Biochemist: How does our starting nanobody sit on its target, acireductone dioxygenase from Nitrososphaeria?

Target: MDNIFDLDSMLLELNKKGNSSCSLDVLHNNSFEVGVLRLNPGQKDTQGPHSEDELYFVMEGKGLINILEKNHEIRKGSCIFVPSKTKHYFHGNKERLVVLYVFNVSKS

Starting binder: QLQLVESGGGLVQAGGSMRLSCAASRNFDSNNSGWHRQAPGKQRELVAKIGEIGTFYADSVKGRFTISRDNTKNTVYLQMNSLKVEDTAVYYCAARDINSRKTYWGQGTQVTVSS

A model of the two together, with the target as the first chain:
């Protein structure tokens, strides 16, 4: 099991899944799920609300995140907290958007 | 509507083996699948996960349980060896749809390990 993950390696693995795939989970334990989301221009983020709290870290690009029908500008360096069961999605990126995500595993 | 169906549970003697299966009712893109268990009076706990790159096992089952996947059948397996009475629980399958990020749960299958 690797303790160190490289973003470029994650993106290479994600690209092997084809351009239609936008997410790759890389770490799973009883505390966190960690992965990368890559959204190409025009690609839709089709995620729905989920039971976990989530942190996002924008690693590359810029665009928008819609949270409960309100758009927020985001760019490299943005950190985004989304509480459990909160509808959200990324959009509005004119170049590739790369976001690291961390799910906090819910105990209840 | 996607459904996960567990099978393979039942009664087994301590030291024995059992294999659980979790089949999806239709095809979907799920690359994050796992097994959880809940003993009477306890919280549900993660047992094992299988992702695209690796696997995770709880310390209590490491070396005894093996998670695997057959992508052609949309089925995830949990091979349980060297079973102990403390492994007695309802075992739940879970899978996350990679695009919607929604987690689906099965109904559970009882595993009972007798001494």
């Amino acid at each position: 099991m690797d303790n160190i993950f490289d973003l470029d390696s994650m993106l290479l693995e994600l690209n092997k899944k084809g351009n239609s795939s936008c997410s790759l989970d890389v770490l799973h334990n009883n505390s966190f799920e960690v992965g990368v989301l890559r959204l190409n221009p025009g690609q839709k983020d089709t995620q729905g609300p989920h039971s976990e709290d989530e942190l996002y870290f924008v690693m590359e690009g810029k665009g928008l995140i819609n949270i409960l029908e309100k758009n927020h500008e985001i760019r490299k360096g943005s950190c985004i907290f989304v509480p459990s069961k909160t509808k959200h999605y990324f959009h509005g990126n004119k170049e590739r958007l790369v976001v690291l995500y961390v799910f906090n595993v819910s105990k209840s | 509507q996607l459904q996960l169906v567990e099978s393979g549970g039942g009664l087994v003697q301590a030291g024995g083996s059992m294999r659980l299966s979790c089949a999806a009712s239709r095809n979907f893109d799920s690359n994050n699948s796992g097994w959880h268990r809940q003993a009477p009076g306890k919280q549900r706990e993660l047992v094992a996960k299988i992702g695209e790159i690796g696997t995770f096992y709880a310390d209590s089952v490491k070396g005894r349980f093996t998670i695997s996947r057959d992508n052609t059948k949309n089925t995830v397996y949990l091979q349980m060896n060297s079973l102990k009475v403390e492994d007695t629980a309802v075992y739940y399958c879970a899978a996350r749809d990679i695009n919607s990020r929604k987690t689906y749960w099965g109904q559970g299958t009882q595993v009972t390990v007798s001494s």

Structural biologist: Numbering each chain sequentially, CDR3 pairs Arg96 with target Glu33 and Glu52, and Arg101 with target Glu54. CDR1's Asn32 hydrogen-bonds to target Asp25 and Glu33, while CDR2 lies against target Leu24, Val26 and His28. All structures and outcomes here are computed, with nothing measured in a lab.

Biochemist: Is asparagine in place of the binder's Phe56 worth it?

Structural biologist: Probably not; binding is predicted to fall. This CDR2 ring rests against target His28 and Asn29. The shorter amide may lose that packing, but the variant has no reliable placement to inspect.

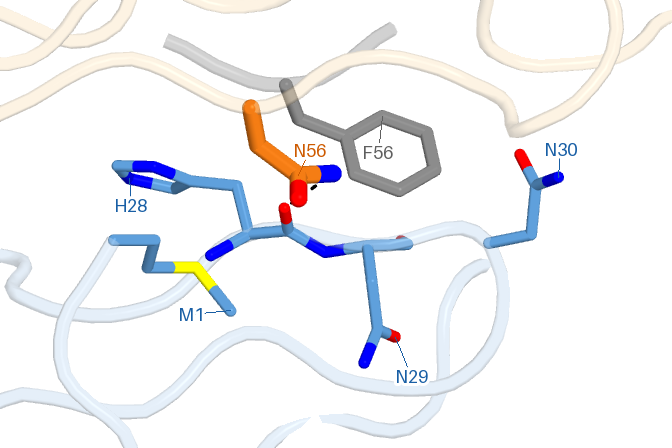
Asparagine (orange) in place of binder Phe56 (gray), with target His28 and Asn29 (blue). Each close-up shows one of several predicted models, with close polar atoms joined by dashes; the text counts only contacts that most of the models share.

Biochemist: Would tyrosine in place of Phe56, with arginine in place of Asn99, be a step backward?

Structural biologist: Yes, predicted binding worsens, and the docking is uncertain. In CDR3, Asn99 bonds backbone to backbone with target Gln47. Arginine could in principle do likewise, so the contacts don't explain the loss.

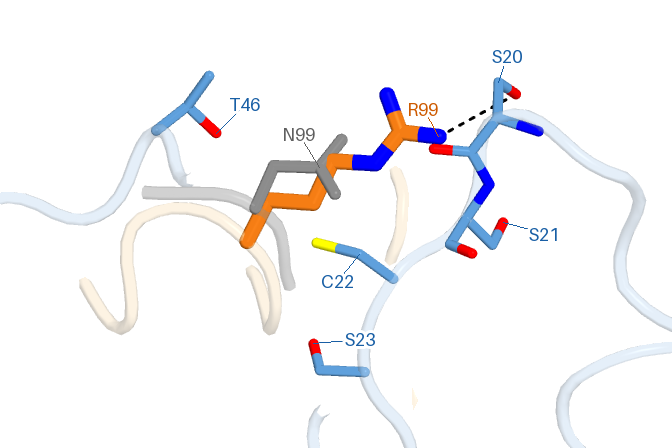
Arginine in place of binder Asn99, with target Ser21, Ser23 and Thr46.

Biochemist: Does serine in place of Asn31, with leucine in place of Phe56, damage the interface?

Structural biologist: No, binding is expected to hold. In CDR1, Asn31 only grazes target Lys17, whereas serine hydrogen-bonds to target Asp25. Leucine keeps the ring's contacts. With no net gain, the starting design remains our baseline.

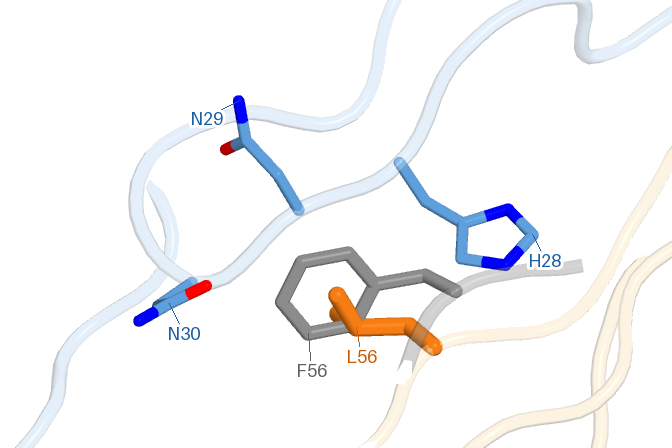
Leucine in place of binder Phe56, with target His28, Asn29 and Asn30.

Biochemist: Is serine in place of Phe56, with lysine in place of Arg96, worthwhile?

Structural biologist: Probably not; weaker binding is predicted, with no dependable structure. Besides its salt bridges, Arg96 leans on target Phe103. Lysine keeps the charge without the flat guanidinium group, though either mutation could be responsible.

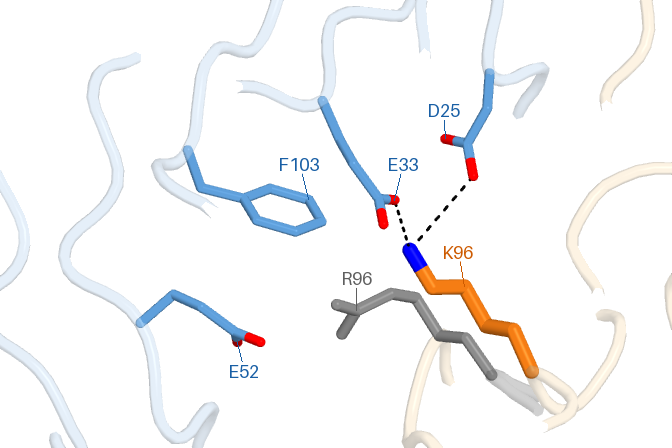
Lysine in place of binder Arg96, with target Glu33, Glu52 and Phe103.

Biochemist: Would lysine in place of Gly51 set us back?

Structural biologist: Yes, modelled binding drops sharply. This CDR2 glycine just brushes target His28, and there may be no room for a long side chain. That is inference, since the variant cannot be placed confidently.

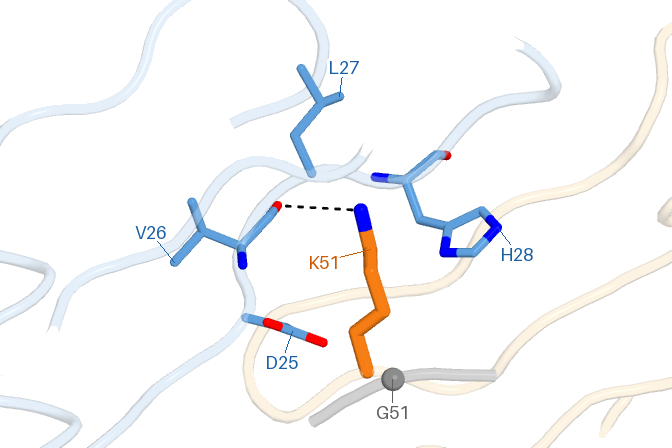
Lysine in place of binder Gly51, with target Asp25 through His28.

Biochemist: Does threonine in place of both Arg96 and Ser100 hurt?

Structural biologist: Yes, predicted binding suffers badly, leaving no clear pose. Ser100, in CDR3, shares a backbone hydrogen bond with target Gly48. A branched side chain might disturb that, and neutral threonine cannot replace Arg96's salt bridges.

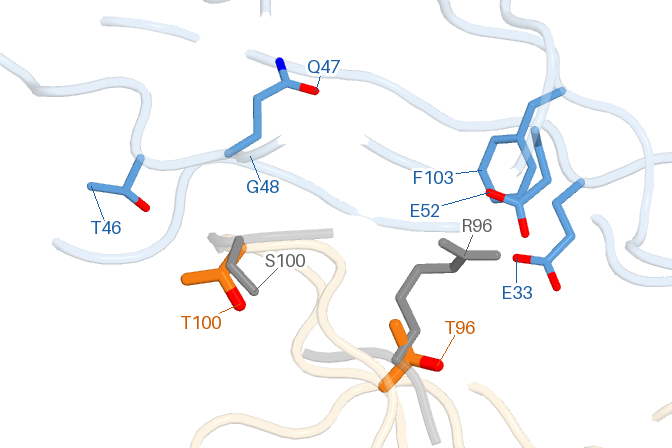
Threonine in place of binder Arg96 and Ser100, with target Glu33, Gly48 and Glu52.

Biochemist: I'm considering histidine in place of Asn31 and tyrosine in place of Arg101. Worth it?

Structural biologist: Probably not; a large loss is predicted, and the new contacts are uncertain. Arg101 combines its salt bridge with a hydrogen bond to target Gln47 and packing against target His50, Tyr101 and Phe103. Tyrosine's lack of charge may matter, but this step doesn't isolate it.

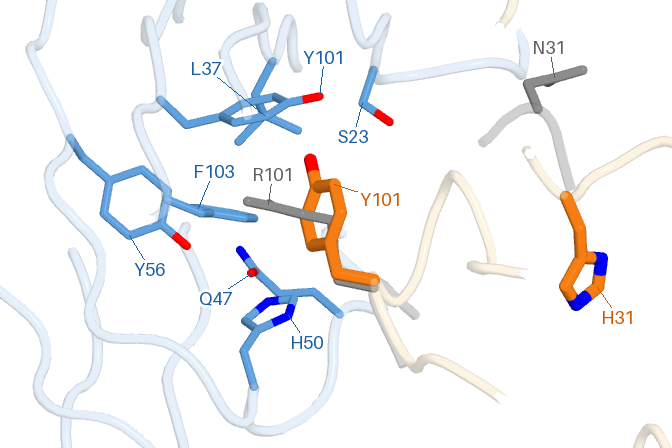
Histidine and tyrosine in place of binder Asn31 and Arg101, with target Ser23, Gln47 and Tyr101.

Biochemist: Would asparagine in place of Lys49, with tyrosine in place of Thr103, be a step backward?

Structural biologist: No, a large step forward in predicted binding. In CDR2, position 49 trades a salt bridge with target Glu33 for a hydrogen bond to target His28, which it still packs against. In CDR3, Thr103 skims target Glu52, whereas tyrosine rests on that same histidine. Binder Asn32 also gains a hydrogen bond to it, as do Asn99 to target Thr46 and Arg101 to target Tyr56. Surrounding the histidine plausibly helps, though neither mutation earns sole credit. Both enter the baseline.

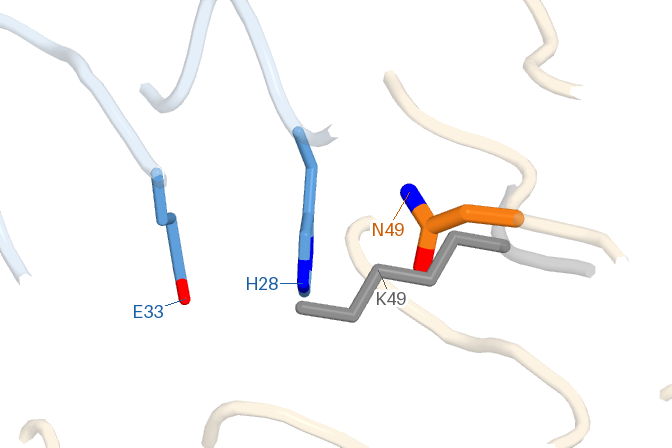
Asparagine in place of binder Lys49, with target His28 and Glu33.

Biochemist: On that baseline, does glutamine in place of Arg96 damage the interface?

Structural biologist: Yes, binding is expected to suffer greatly, and no convincing complex emerges. Glutamine is polar but neutral, so this lone mutation suggests that target Glu33 and Glu52 need a long, positive partner.

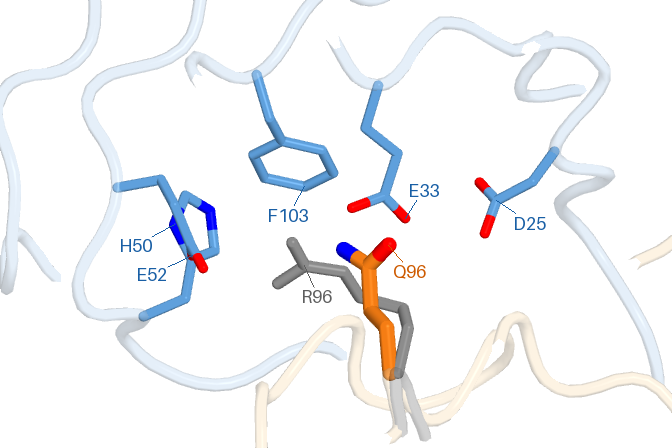
Glutamine in place of binder Arg96, laid onto the earlier design's pose, with target Glu33, Glu52 and Phe103.

Biochemist: Is isoleucine in place of Asn32, with threonine in place of Tyr103, worth making?

Structural biologist: Probably not; predicted binding falls steeply, without a trustworthy pose. Isoleucine's side chain cannot reproduce Asn32's hydrogen bonds to target Asp25, His28 and Glu33, and threonine removes the ring lying against that histidine. Both may contribute.

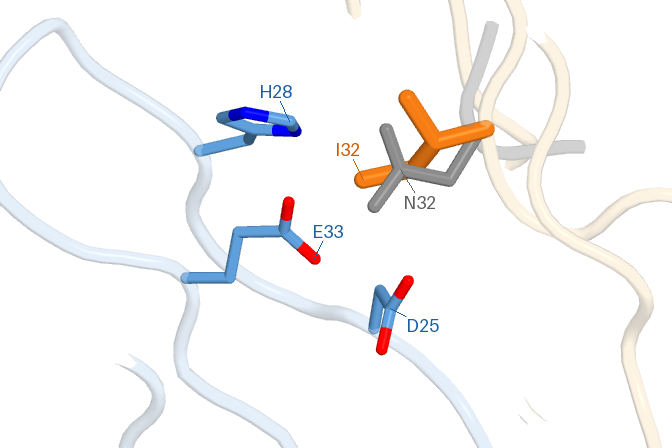
Isoleucine in place of binder Asn32, with target Asp25, His28 and Glu33.

Biochemist: Would leucine in place of Asn49, with glutamine in place of Ser100, lose ground?

Structural biologist: Yes, computed binding is far weaker and the placement unresolved. Leucine lacks the amide that bonds to target His28. Ser100 meets target Gly48 through its backbone, so glutamine's part is less clear.

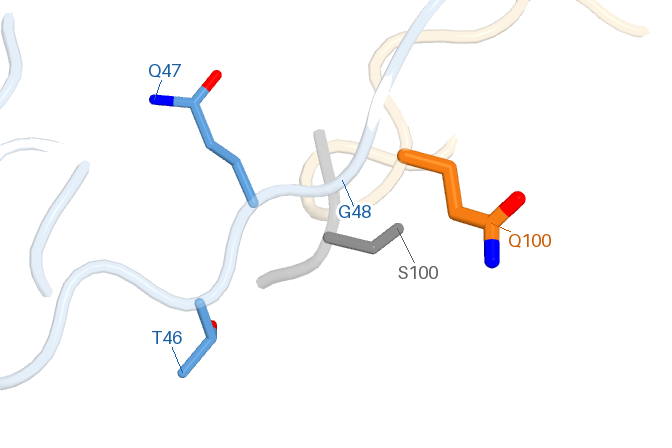
Glutamine in place of binder Ser100, with target Thr46, Gln47 and Gly48.

Biochemist: Can you tell me whether glutamine in place of Phe56 harms the interface?

Structural biologist: It is predicted to benefit binding, and joins the baseline. The ring, by now against target Asn29 and Asn30, gives way to a side chain that only grazes target Met1 and His28. Binder Asn31 gains a hydrogen bond to target Ser23 and packing on target Asp25, and framework Arg44 gains a backbone bond to target Lys107, while binder Asn32 loses some packing. The benefit may come from the binder settling differently. Asparagine's earlier loss here involves a shorter side chain and another baseline.

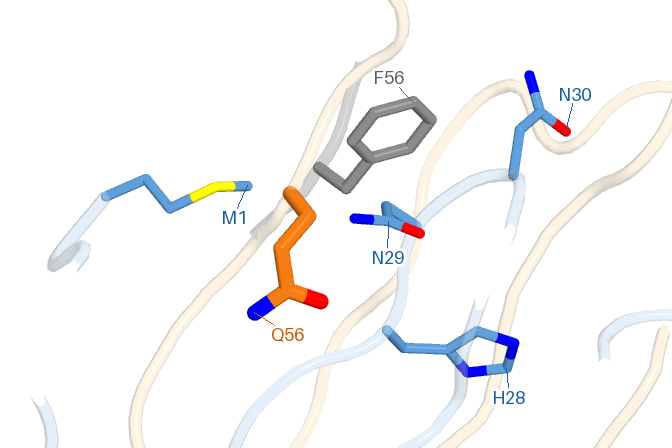
Glutamine in place of binder Phe56, with target Met1, His28, Asn29 and Asn30.

Biochemist: Would tyrosine in place of Asn31, with serine in place of Arg96, pay off?

Structural biologist: Probably not; much weaker binding is predicted, with no reliable arrangement. Serine cannot form Arg96's salt bridges, and bulky tyrosine may disrupt Asn31's fit against target Ser23 and Asp25.

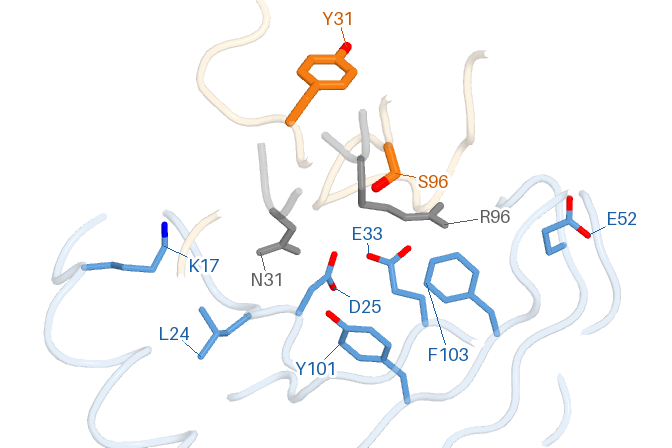
Tyrosine and serine in place of binder Asn31 and Arg96, with target Asp25, Glu33 and Glu52.

Biochemist: Would phenylalanine in place of Asn31, with arginine in place of the binder's Glu52, be a setback?

Structural biologist: Yes, a large one for predicted binding. Phenylalanine finds no steady contact to replace Asn31's. In CDR2, arginine still lies against target Lys17 and Leu24, but puts positive charge beside that lysine, presumably causing repulsion. Binder Asn32 also loses its bonds to target His28 and Glu33.

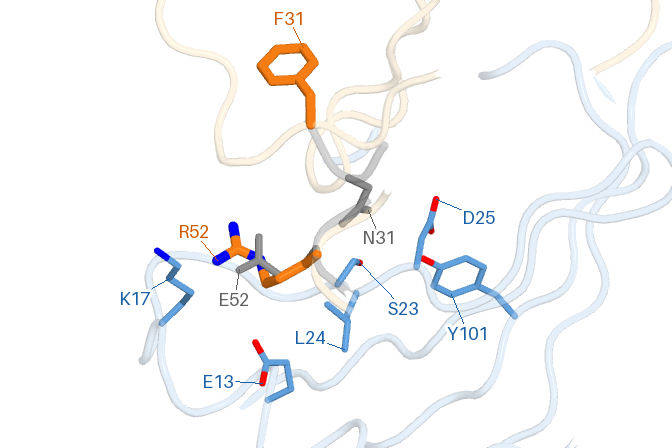
Phenylalanine and arginine in place of binder Asn31 and Glu52, with target Lys17, Ser23 and Leu24.

Biochemist: Does isoleucine in place of Asn32, with leucine in place of Gln56, weaken the interface?

Structural biologist: Yes, modelled binding suffers heavily. Isoleucine packs along target Asp25 through His28, but a backbone bond to Asp25 is all that replaces Asn32's hydrogen bonds. Leucine reaches target Asn29, while binder Asn31 loses its contacts. The added packing apparently cannot compensate.

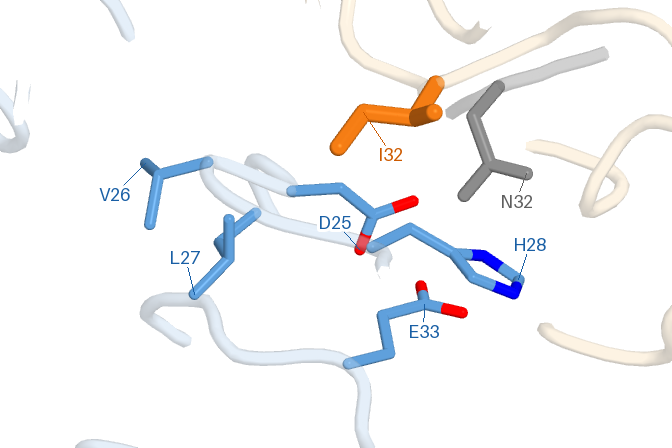
Isoleucine in place of binder Asn32, with target Asp25 through His28 and Glu33.

Biochemist: Is isoleucine in place of Asn32 worthwhile alongside leucine in place of Ile98?

Structural biologist: Probably not; a steep decline in binding is predicted. Position 32 merely rests on target Asp25, and binder Arg44 loses its backbone bond. Either residue at CDR3 position 98 touches target Lys17 and Ser23 only lightly, so I suspect the lost hydrogen bonds.

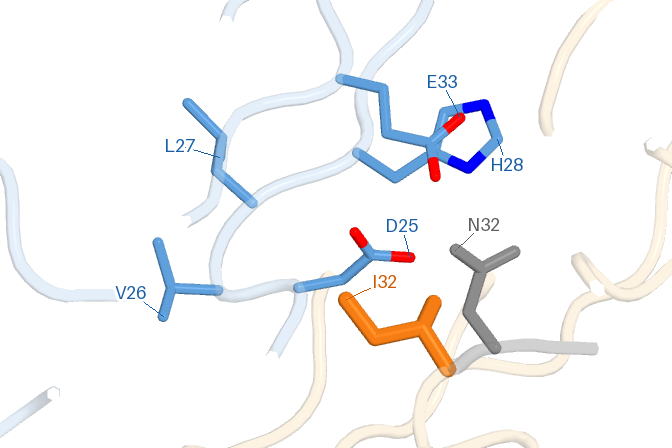
Isoleucine in place of binder Asn32, with target Asp25, Val26, His28 and Glu33.

Biochemist: Would tyrosine in place of Asn31, with isoleucine in place of Asn32, move us backward?

Structural biologist: Yes, expected binding is far worse. Tyrosine makes no lasting contact, and isoleucine packs against target Asp25 and His28, so both asparagines' hydrogen bonds disappear. Binder Arg101 also loses its bond to target Gln47. This polar stretch of the target seems to prefer small polar partners.

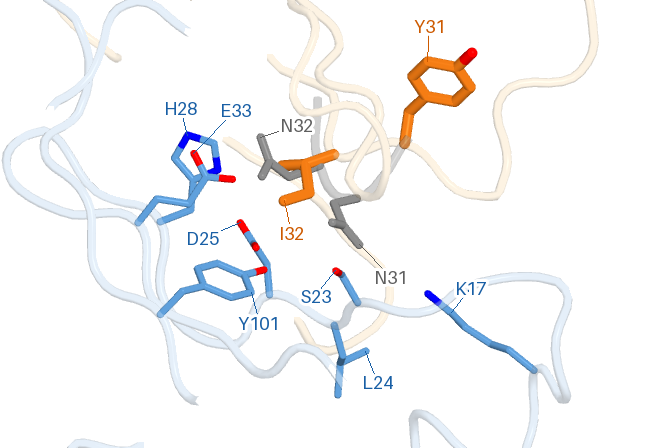
Tyrosine and isoleucine in place of binder Asn31 and Asn32, with target Ser23, Asp25 and His28.

Biochemist: Which design comes out best overall?

Structural biologist: The one with asparagine in place of Lys49, glutamine in place of Phe56 and tyrosine in place of Thr103. It is predicted to bind far better than the start, with a confidently modelled interface.

Its sequence: QLQLVESGGGLVQAGGSMRLSCAASRNFDSNNSGWHRQAPGKQRELVANIGEIGTQYADSVKGRFTISRDNTKNTVYLQMNSLKVEDTAVYYCAARDINSRKYYWGQGTQVTVSS

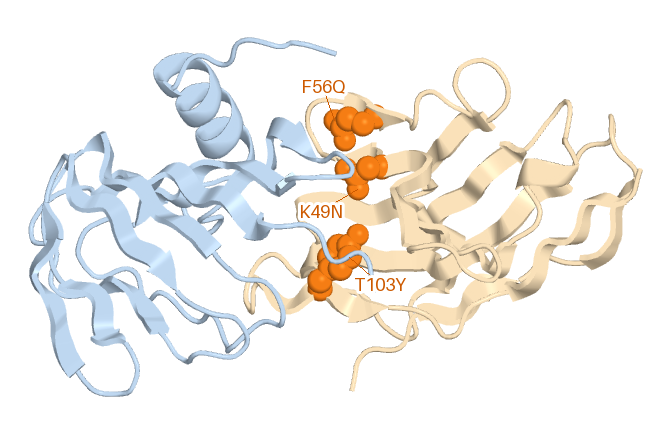
The whole final complex, with the target pale blue, the binder pale orange and side chains that differ from the start as orange spheres.

Biochemist: So what does this target want from a binder?

Structural biologist: The predictions favor arginines at binder positions 96 and 101, pairing with target glutamates while lying against aromatic rings; the evidence is most direct for Arg96. They favor binder Asn49 and Tyr103 together around target His28, small hydrogen-bonding side chains at 31 and 32, and, in that setting, glutamine over phenylalanine at 56.

They argue against neutralizing Arg96 or putting lysine in place of Gly51. Aromatic rings at 31, isoleucine at 32 and positive charge beside target Lys17 also look best avoided, though each appears only alongside another mutation.